Researcher: The site on this target, a DUF1330 domain-containing protein from Alteromonadales, mixes aromatic rings, methionine and prolines with charged side chains, across helix and strand. How does a 68-residue helical minibinder cover the oily parts while accommodating the polar ones?

The target sequence is: MSAYLIIQATVHDWDKFKLYTQAVPPLIKKFGGHYIAMGAPELIEGKRAPKSIVMSQWPSCEAAHAFWDSPEYAEAKKLREGTGEFNIMLMDGLTQTPLE

The starting binder is: SRRKRRELRALFRKVEREARRNFPRFYRFLLRRYNRVMAAPLDDAEANEELNALDQFMSIFSAAFVDQ

A model of the two together, with the target as the first chain:
């Protein structure tokens, strides 16, 4: 597992957004991801923490992009249009490619 | 609202066993906040906002770990 998809959301239309929250998890599984964290992080130091984070882990950035760019996710994404503000980030992990 | 609280209670029952068994710290997070929301007055704006956030987390959890 070598890539992480990190989601911060501020939601204003929760009823519409719930349709999105039900549609996406099966797609994450289908494309090879799995959830590793969700909730409200505790502020240990600093002035501001995100109120809500959802994280999934992926075998590669390519796998996460395959999910994000899929027709299935494009349909699901419509369910969250206009429901809030979203910051969605993808980063590599430290895990290296296996030997040839 | 009363409807939203009934829906939250049903969802909590749906996810409770799996969360308690396999994700005990997440279960305590859910339970603590659930109890706070259900004890608040129906017109408490902060509790209603938290209700929506809990519904989000439990809906994702259900779809990922229960409904498979």
């Amino acid at each position: 597992m070598s890539a992480y998809l990190i989601i911060q959301a501020t939601v204003h239309d929760w009823d519409k957004f719930k349709l999105y929250t039900q549609a996406v998890p099966p797609l994450i599984k289908k494309f090879g991801g799995h959830y590793i964290a969700m909730g409200a992080p505790e502020l240990i130091e600093g002035k501001r923490a995100p109120k809500s984070i959802v994280m999934s882990q992926w075998p590669s950035c390519e796998a996460a992009h395959a999910f994000w760019d899929s027709p299935e996710y494009a349909e699901a994404k419509k369910l969250r249009e206009g429901t809030g503000e979203f910051n969605i980030m993808l980063m590599d992990g430290l895990t290296q490619t296996p030997l040839e | 609202s009363r409807r939203k609280r009934r829906e939250l209670r049903a969802l909590f029952r749906k996810v409770e066993r799996e969360a308690r068994r396999n994700f005990p710290r997440f279960y305590r997070f859910l339970l603590r906040r659930y109890n706070r929301v259900m004890a608040a007055p129906l017109d408490d704006a902060e509790a209603n906002e938290e209700l929506n956030a809990l519904d989000q987390f439990m809906s994702i959890f259900s779809a990922a770990f229960v409904d498979q």

Modeller: Every structure and binding outcome here is computed, and none is measured. At the start, binder helix 3 supplies most of the interface, helix 2 rests two phenylalanines against target M38 and G39, and helix 1 adds a salt bridge to target D15.

Researcher: Should S59A/I60V be considered a downgrade from the start?

Modeller: Yes, a predicted downgrade. In helix 3, binder I60 lies against target T21, Y35 and M38, while S59 only grazes target K18 and T21. Both mutations shrink the side chain and may leave the interface underfilled. This design cannot be placed reliably on the target, however, and neither mutation can be blamed alone.

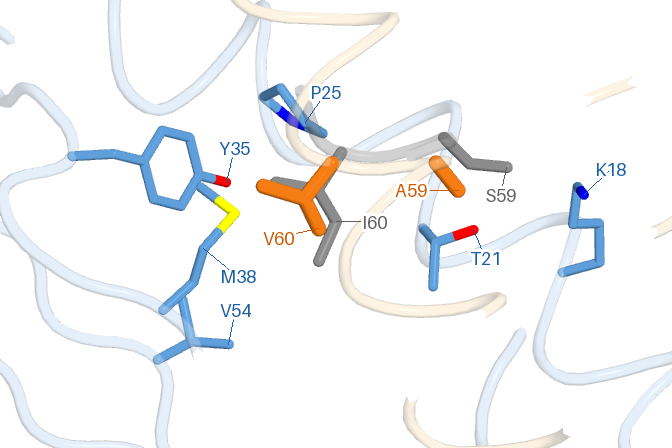
S59A/I60V near target K18, T21, P25, Y35, M38 and V54, with old side chains gray, new ones orange and target residues blue. Here and below, any dashes link polar atoms that lie close in one sampled model; some don't hold up in repeat predictions, and the text doesn't count them.

Researcher: Does S59→T alone bind more tightly than the start?

Modeller: Yes, it is predicted to bind more tightly. Threonine keeps the hydroxyl and adds a methyl group, and it packs against target T21 and Q22, probably filling space that serine leaves open. Binder Q56 also gains a hydrogen bond to target S52. This design becomes the current lead.

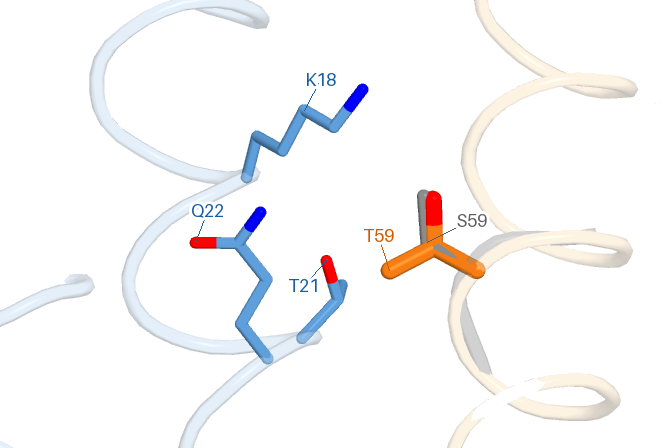
S59→T beside target K18, T21 and Q22.

Researcher: Is A63→I likely to make the binder stickier?

Modeller: Yes, far stickier in the prediction. Near the end of helix 3, alanine reaches only target P25, whereas isoleucine spans Q22, P25 and P26. Proline rings offer nonpolar surface, which a larger branched hydrocarbon plausibly covers better. Binder I60 now meets target P25 too, though T59 leaves target Q22, and binder E49 trades its salt bridge with target K51 for a hydrogen bond to W14. The mutation is carried forward.

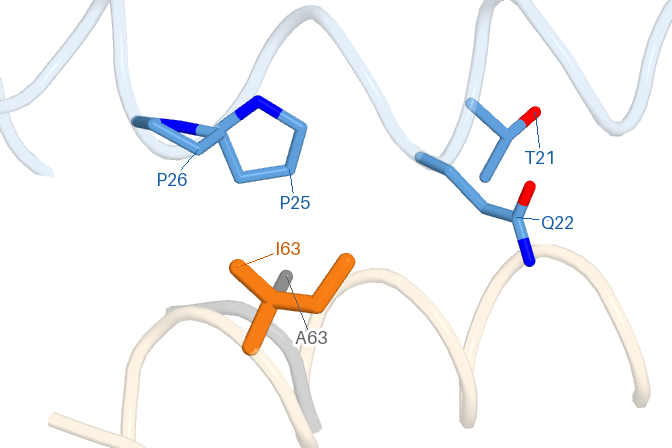
A63→I beside target T21, Q22, P25 and P26.

Researcher: Does E49→M bind more tightly than the current lead does?

Modeller: No, about as tightly, as modelled. The helix 3 glutamate's hydrogen bond to target W14 disappears, and methionine finds no lasting partner. That bond seems to add little, perhaps because water serves its partners equally well. E49 stays.

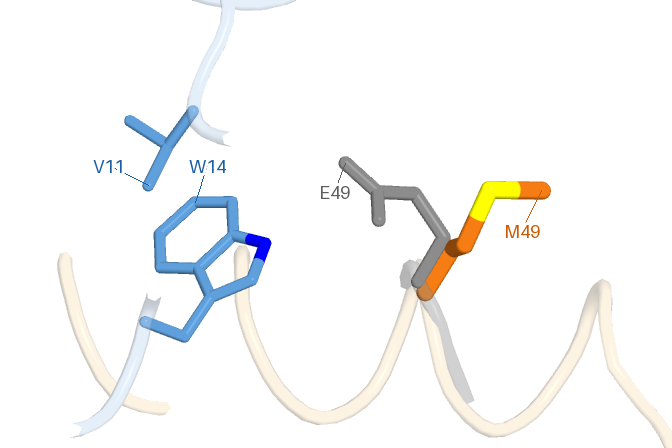
E49→M near target V11 and W14.

Researcher: Does A53→Y/A64→V reduce the binder's hold?

Modeller: No, the predicted hold is about the same. Both sit in helix 3. Binder A53 only brushes target W14, while tyrosine packs against W14, K51 and S52 and hydrogen-bonds to the backbone of target V11. Valine at 64 meets target Y35, as alanine does. Meanwhile binder D55 and Q56 lose their packing against target K18 and W14, respectively, so gains and losses may cancel. Neither mutation is kept.

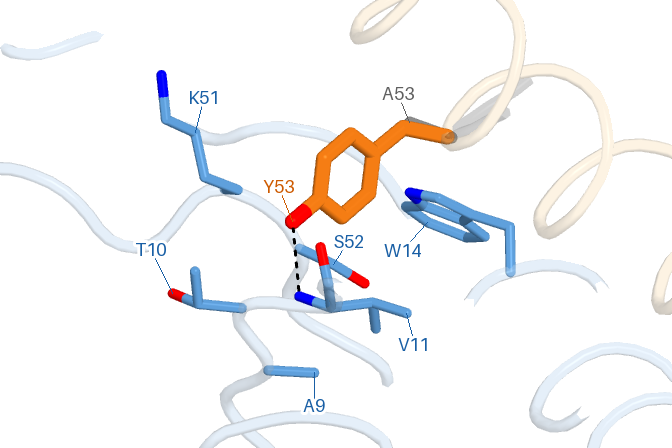
A53→Y among target V11, W14, K51 and S52.

Researcher: Is K4→H a downgrade from the current lead?

Modeller: Yes, a computed downgrade. The helix 1 lysine forms a salt bridge with target D15. Histidine, shorter and mostly uncharged, instead packs against and hydrogen-bonds to target W14, while binder E49 and Q56 lose their contacts with that ring. The new interactions apparently fail to repay the lost charge pair and the disturbance around it. K4 stays.

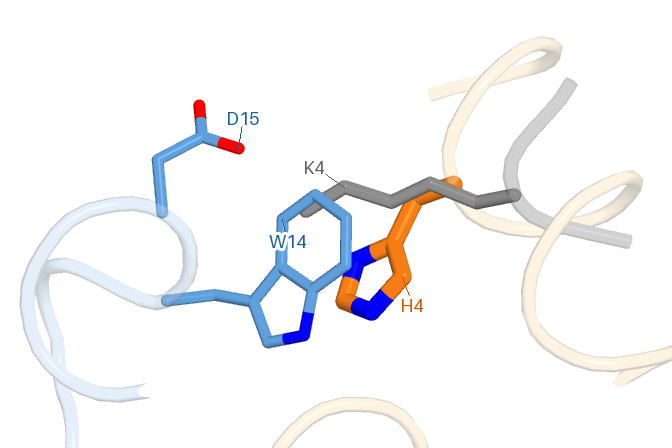
K4→H near target W14 and D15.

Researcher: Does the F26→L/F61→W design bind more tightly?

Modeller: No, predicted binding is far weaker. Binder F26 in helix 2 rests against target M38, a favorable pairing of ring and sulfur-bearing chain that leucine does not maintain. Binder F29 also comes off target G39. Position 61 in helix 3 has no persistent target contact with either residue, though tryptophan could disturb the binder's own packing. Either mutation might be responsible, and both are dropped.

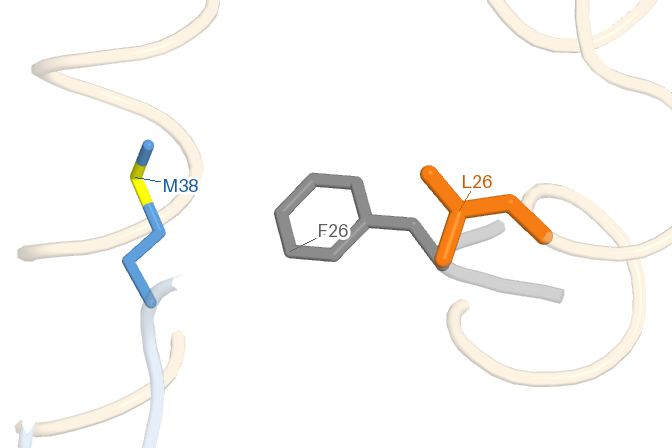
F26→L beside target M38.

Researcher: Is F29→M likely to make it stickier?

Modeller: No, affinity is expected to be unchanged. This helix 2 ring lies against target G39, and methionine gives up that contact at no evident cost. By itself, then, the contact looks dispensable. The current lead stands.

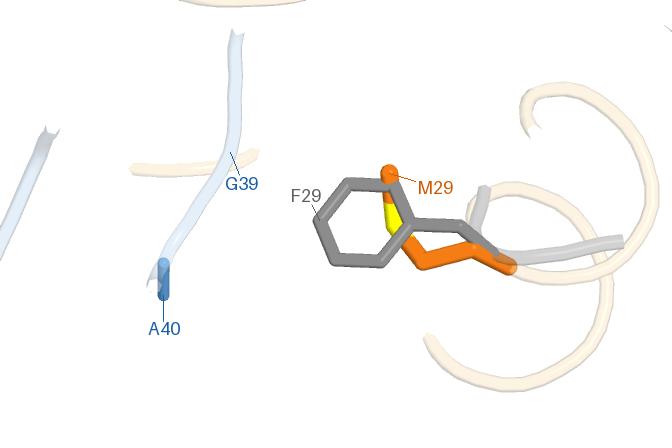
F29→M near target G39 and A40.

Researcher: Does I63→V bind the target more tightly?

Modeller: No, less tightly, by prediction. Valine is one carbon smaller and still covers target P25 and P26, but it no longer reaches Q22, and binder I60 slips off target P25. With alanine also faring worse here, isoleucine's reach seems to matter. I63 is retained.

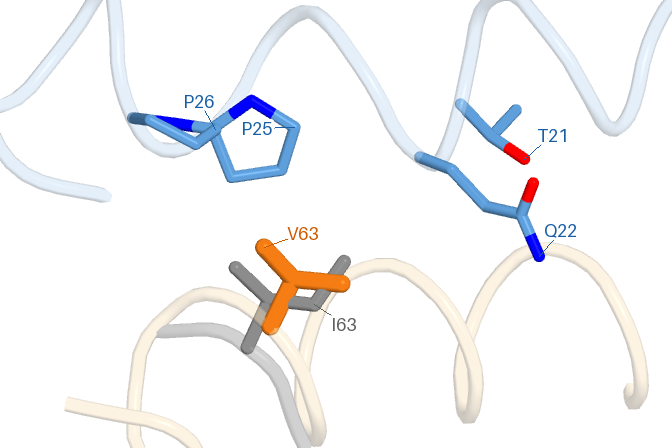
I63→V beside target T21, Q22, P25 and P26.

Researcher: Does Q56→G loosen the hold?

Modeller: No, the modelled hold is essentially unaffected. The helix 3 glutamine lies against target W14 and F17, while glycine merely skims T21. Binder A53 picks up target W14 and binder T59 regains target Q22, which may compensate. Still, glycine usually destabilizes helices, and the contacts do not fully explain this tolerance. The mutation is not adopted.

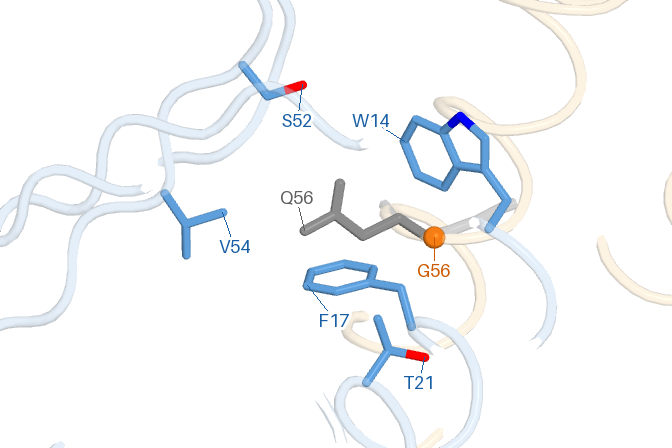
Q56→G among target W14, F17, T21, S52 and V54.

Researcher: Should N52→Q count as a downgrade?

Modeller: No, it is predicted to be a lateral move. Both amides sit against target W14 from helix 3, and the extra methylene brings no new contact. N52 stays.

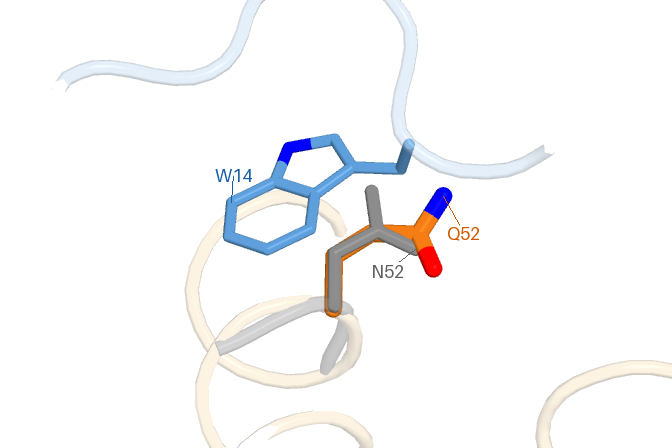
N52→Q beside target W14.

Researcher: Does F26→P/N52→R bind more tightly than the current lead?

Modeller: No, computed binding is far weaker. Arginine at 52 preserves the packing against target W14, but proline at 26 loses target M38, and binder F29 again leaves target G39. Proline lacks a backbone amide hydrogen and may distort helix 2. Both designs that replace F26 suffer badly, which points to that ring, although neither isolates it. The pair is discarded.

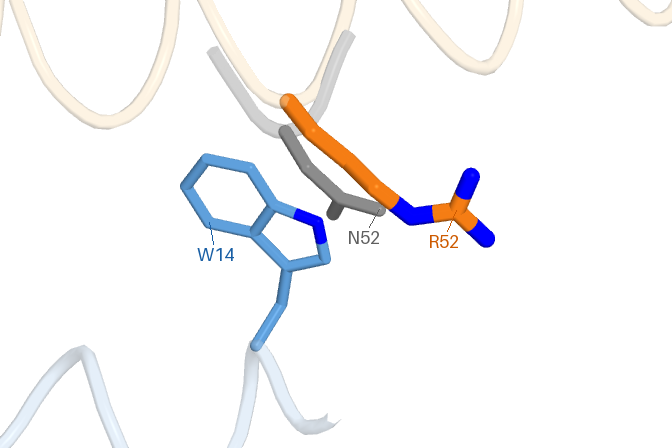
N52→R beside target W14.

Researcher: Would R33→M make the binder stickier?

Modeller: No, the prediction is about unchanged. The helix 2 arginine makes only glancing contact with target A40, and methionine settles on nothing, so there seems little to lose or gain. R33 remains.

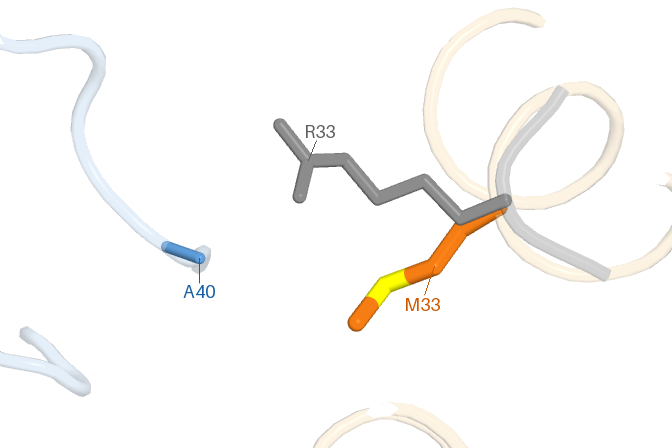
R33→M near target A40.

Researcher: Does E49→N give tighter binding?

Modeller: No, it is expected to bind just as tightly. The shorter, neutral asparagine loses the hydrogen bond to target W14 and forms nothing stable in its place. Like methionine, it suggests that neither the charge nor that bond is needed here. The current lead is kept.

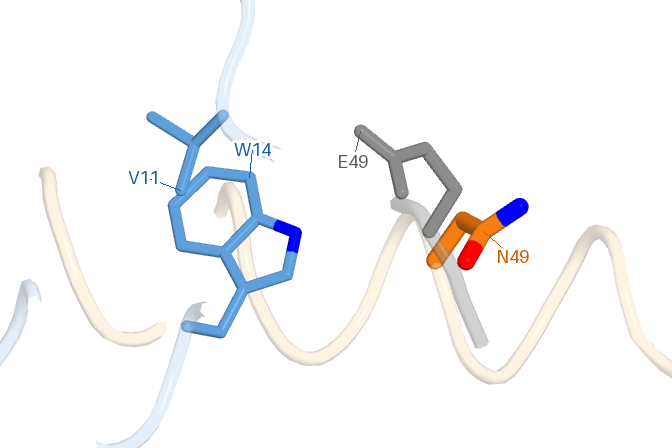
E49→N near target V11 and W14.

Researcher: Does F65→L reduce how well the binder holds on?

Modeller: No, the computed hold is much the same. Late in helix 3, phenylalanine leans on target Y35 and leucine does not. Binder I60 also loses target P25. Binder I60 and A64 still cover target Y35, which may make the extra ring redundant. F65 stays.

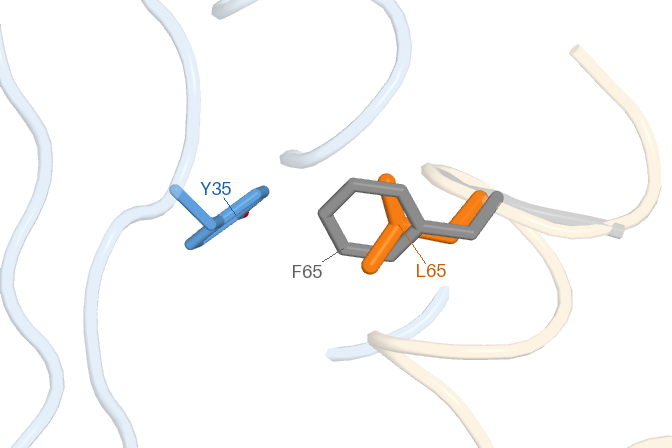
F65→L near target Y35.

Researcher: Is A53→R/Q56→M a downgrade?

Modeller: No, a predicted upgrade, and both are carried forward. Where alanine scarcely reaches target W14, arginine packs against W14 and K51, presumably using its long hydrocarbon stem, since it shares lysine's charge. Methionine at 56 meets target W14 and F17 as glutamine does, but its nonpolar chain may suit those rings better. Binder F29 also gains target A40. Neither mutation appears alone, so the credit cannot be divided.

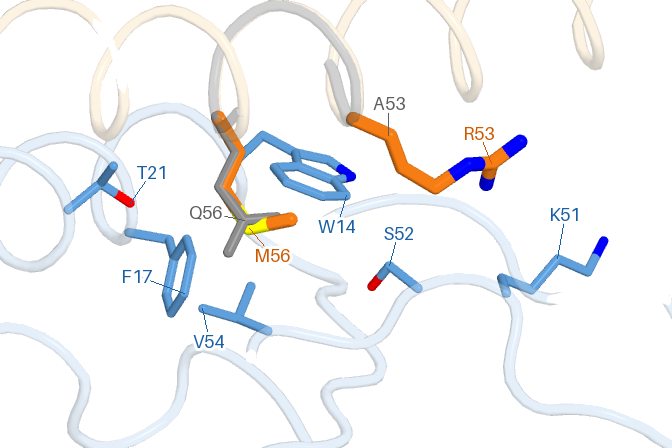
A53→R/Q56→M among target W14, F17, T21, K51, S52 and V54.

Researcher: Which design is best overall?

Modeller: The one carrying A53→R/Q56→M/S59→T/A63→I. It is predicted to bind far better than the start, with a confidently modelled interface.

Its sequence is: SRRKRRELRALFRKVEREARRNFPRFYRFLLRRYNRVMAAPLDDAEANEELNRLDMFMTIFSIAFVDQ

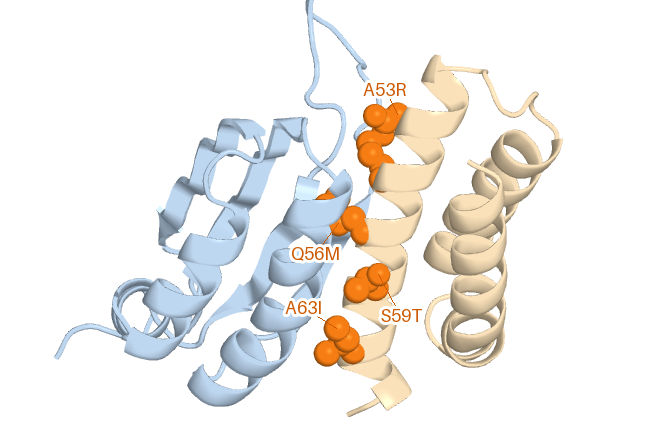
The whole final complex, with the target pale blue, the binder pale orange and side chains that differ from the start as orange spheres.

Researcher: What does this target want from a binder?

Modeller: The predictions favor fuller nonpolar coverage from helix 3. The clearest case is isoleucine at binder 63, over target Q22, P25 and P26, followed by threonine at 59, against target T21 and, in the final design, hydrogen-bonded to K18. Arginine at 53 and methionine at 56 are favored as a pair around target W14, F17 and K51. Between these patches, binder F57 and I60 pack around target M38, though their individual worth is not established. From the other helices, the predictions favor lysine at 4, opposite target D15, and probably phenylalanine at 26, on target M38.

They argue against shrinking binder 63, trimming 59 and 60 together, putting histidine at 4, or making either paired change that removes F26. Binder positions 29, 33, 49, 52 and 65 tolerate their single mutations without benefit, so a visible contact does not always add predicted affinity.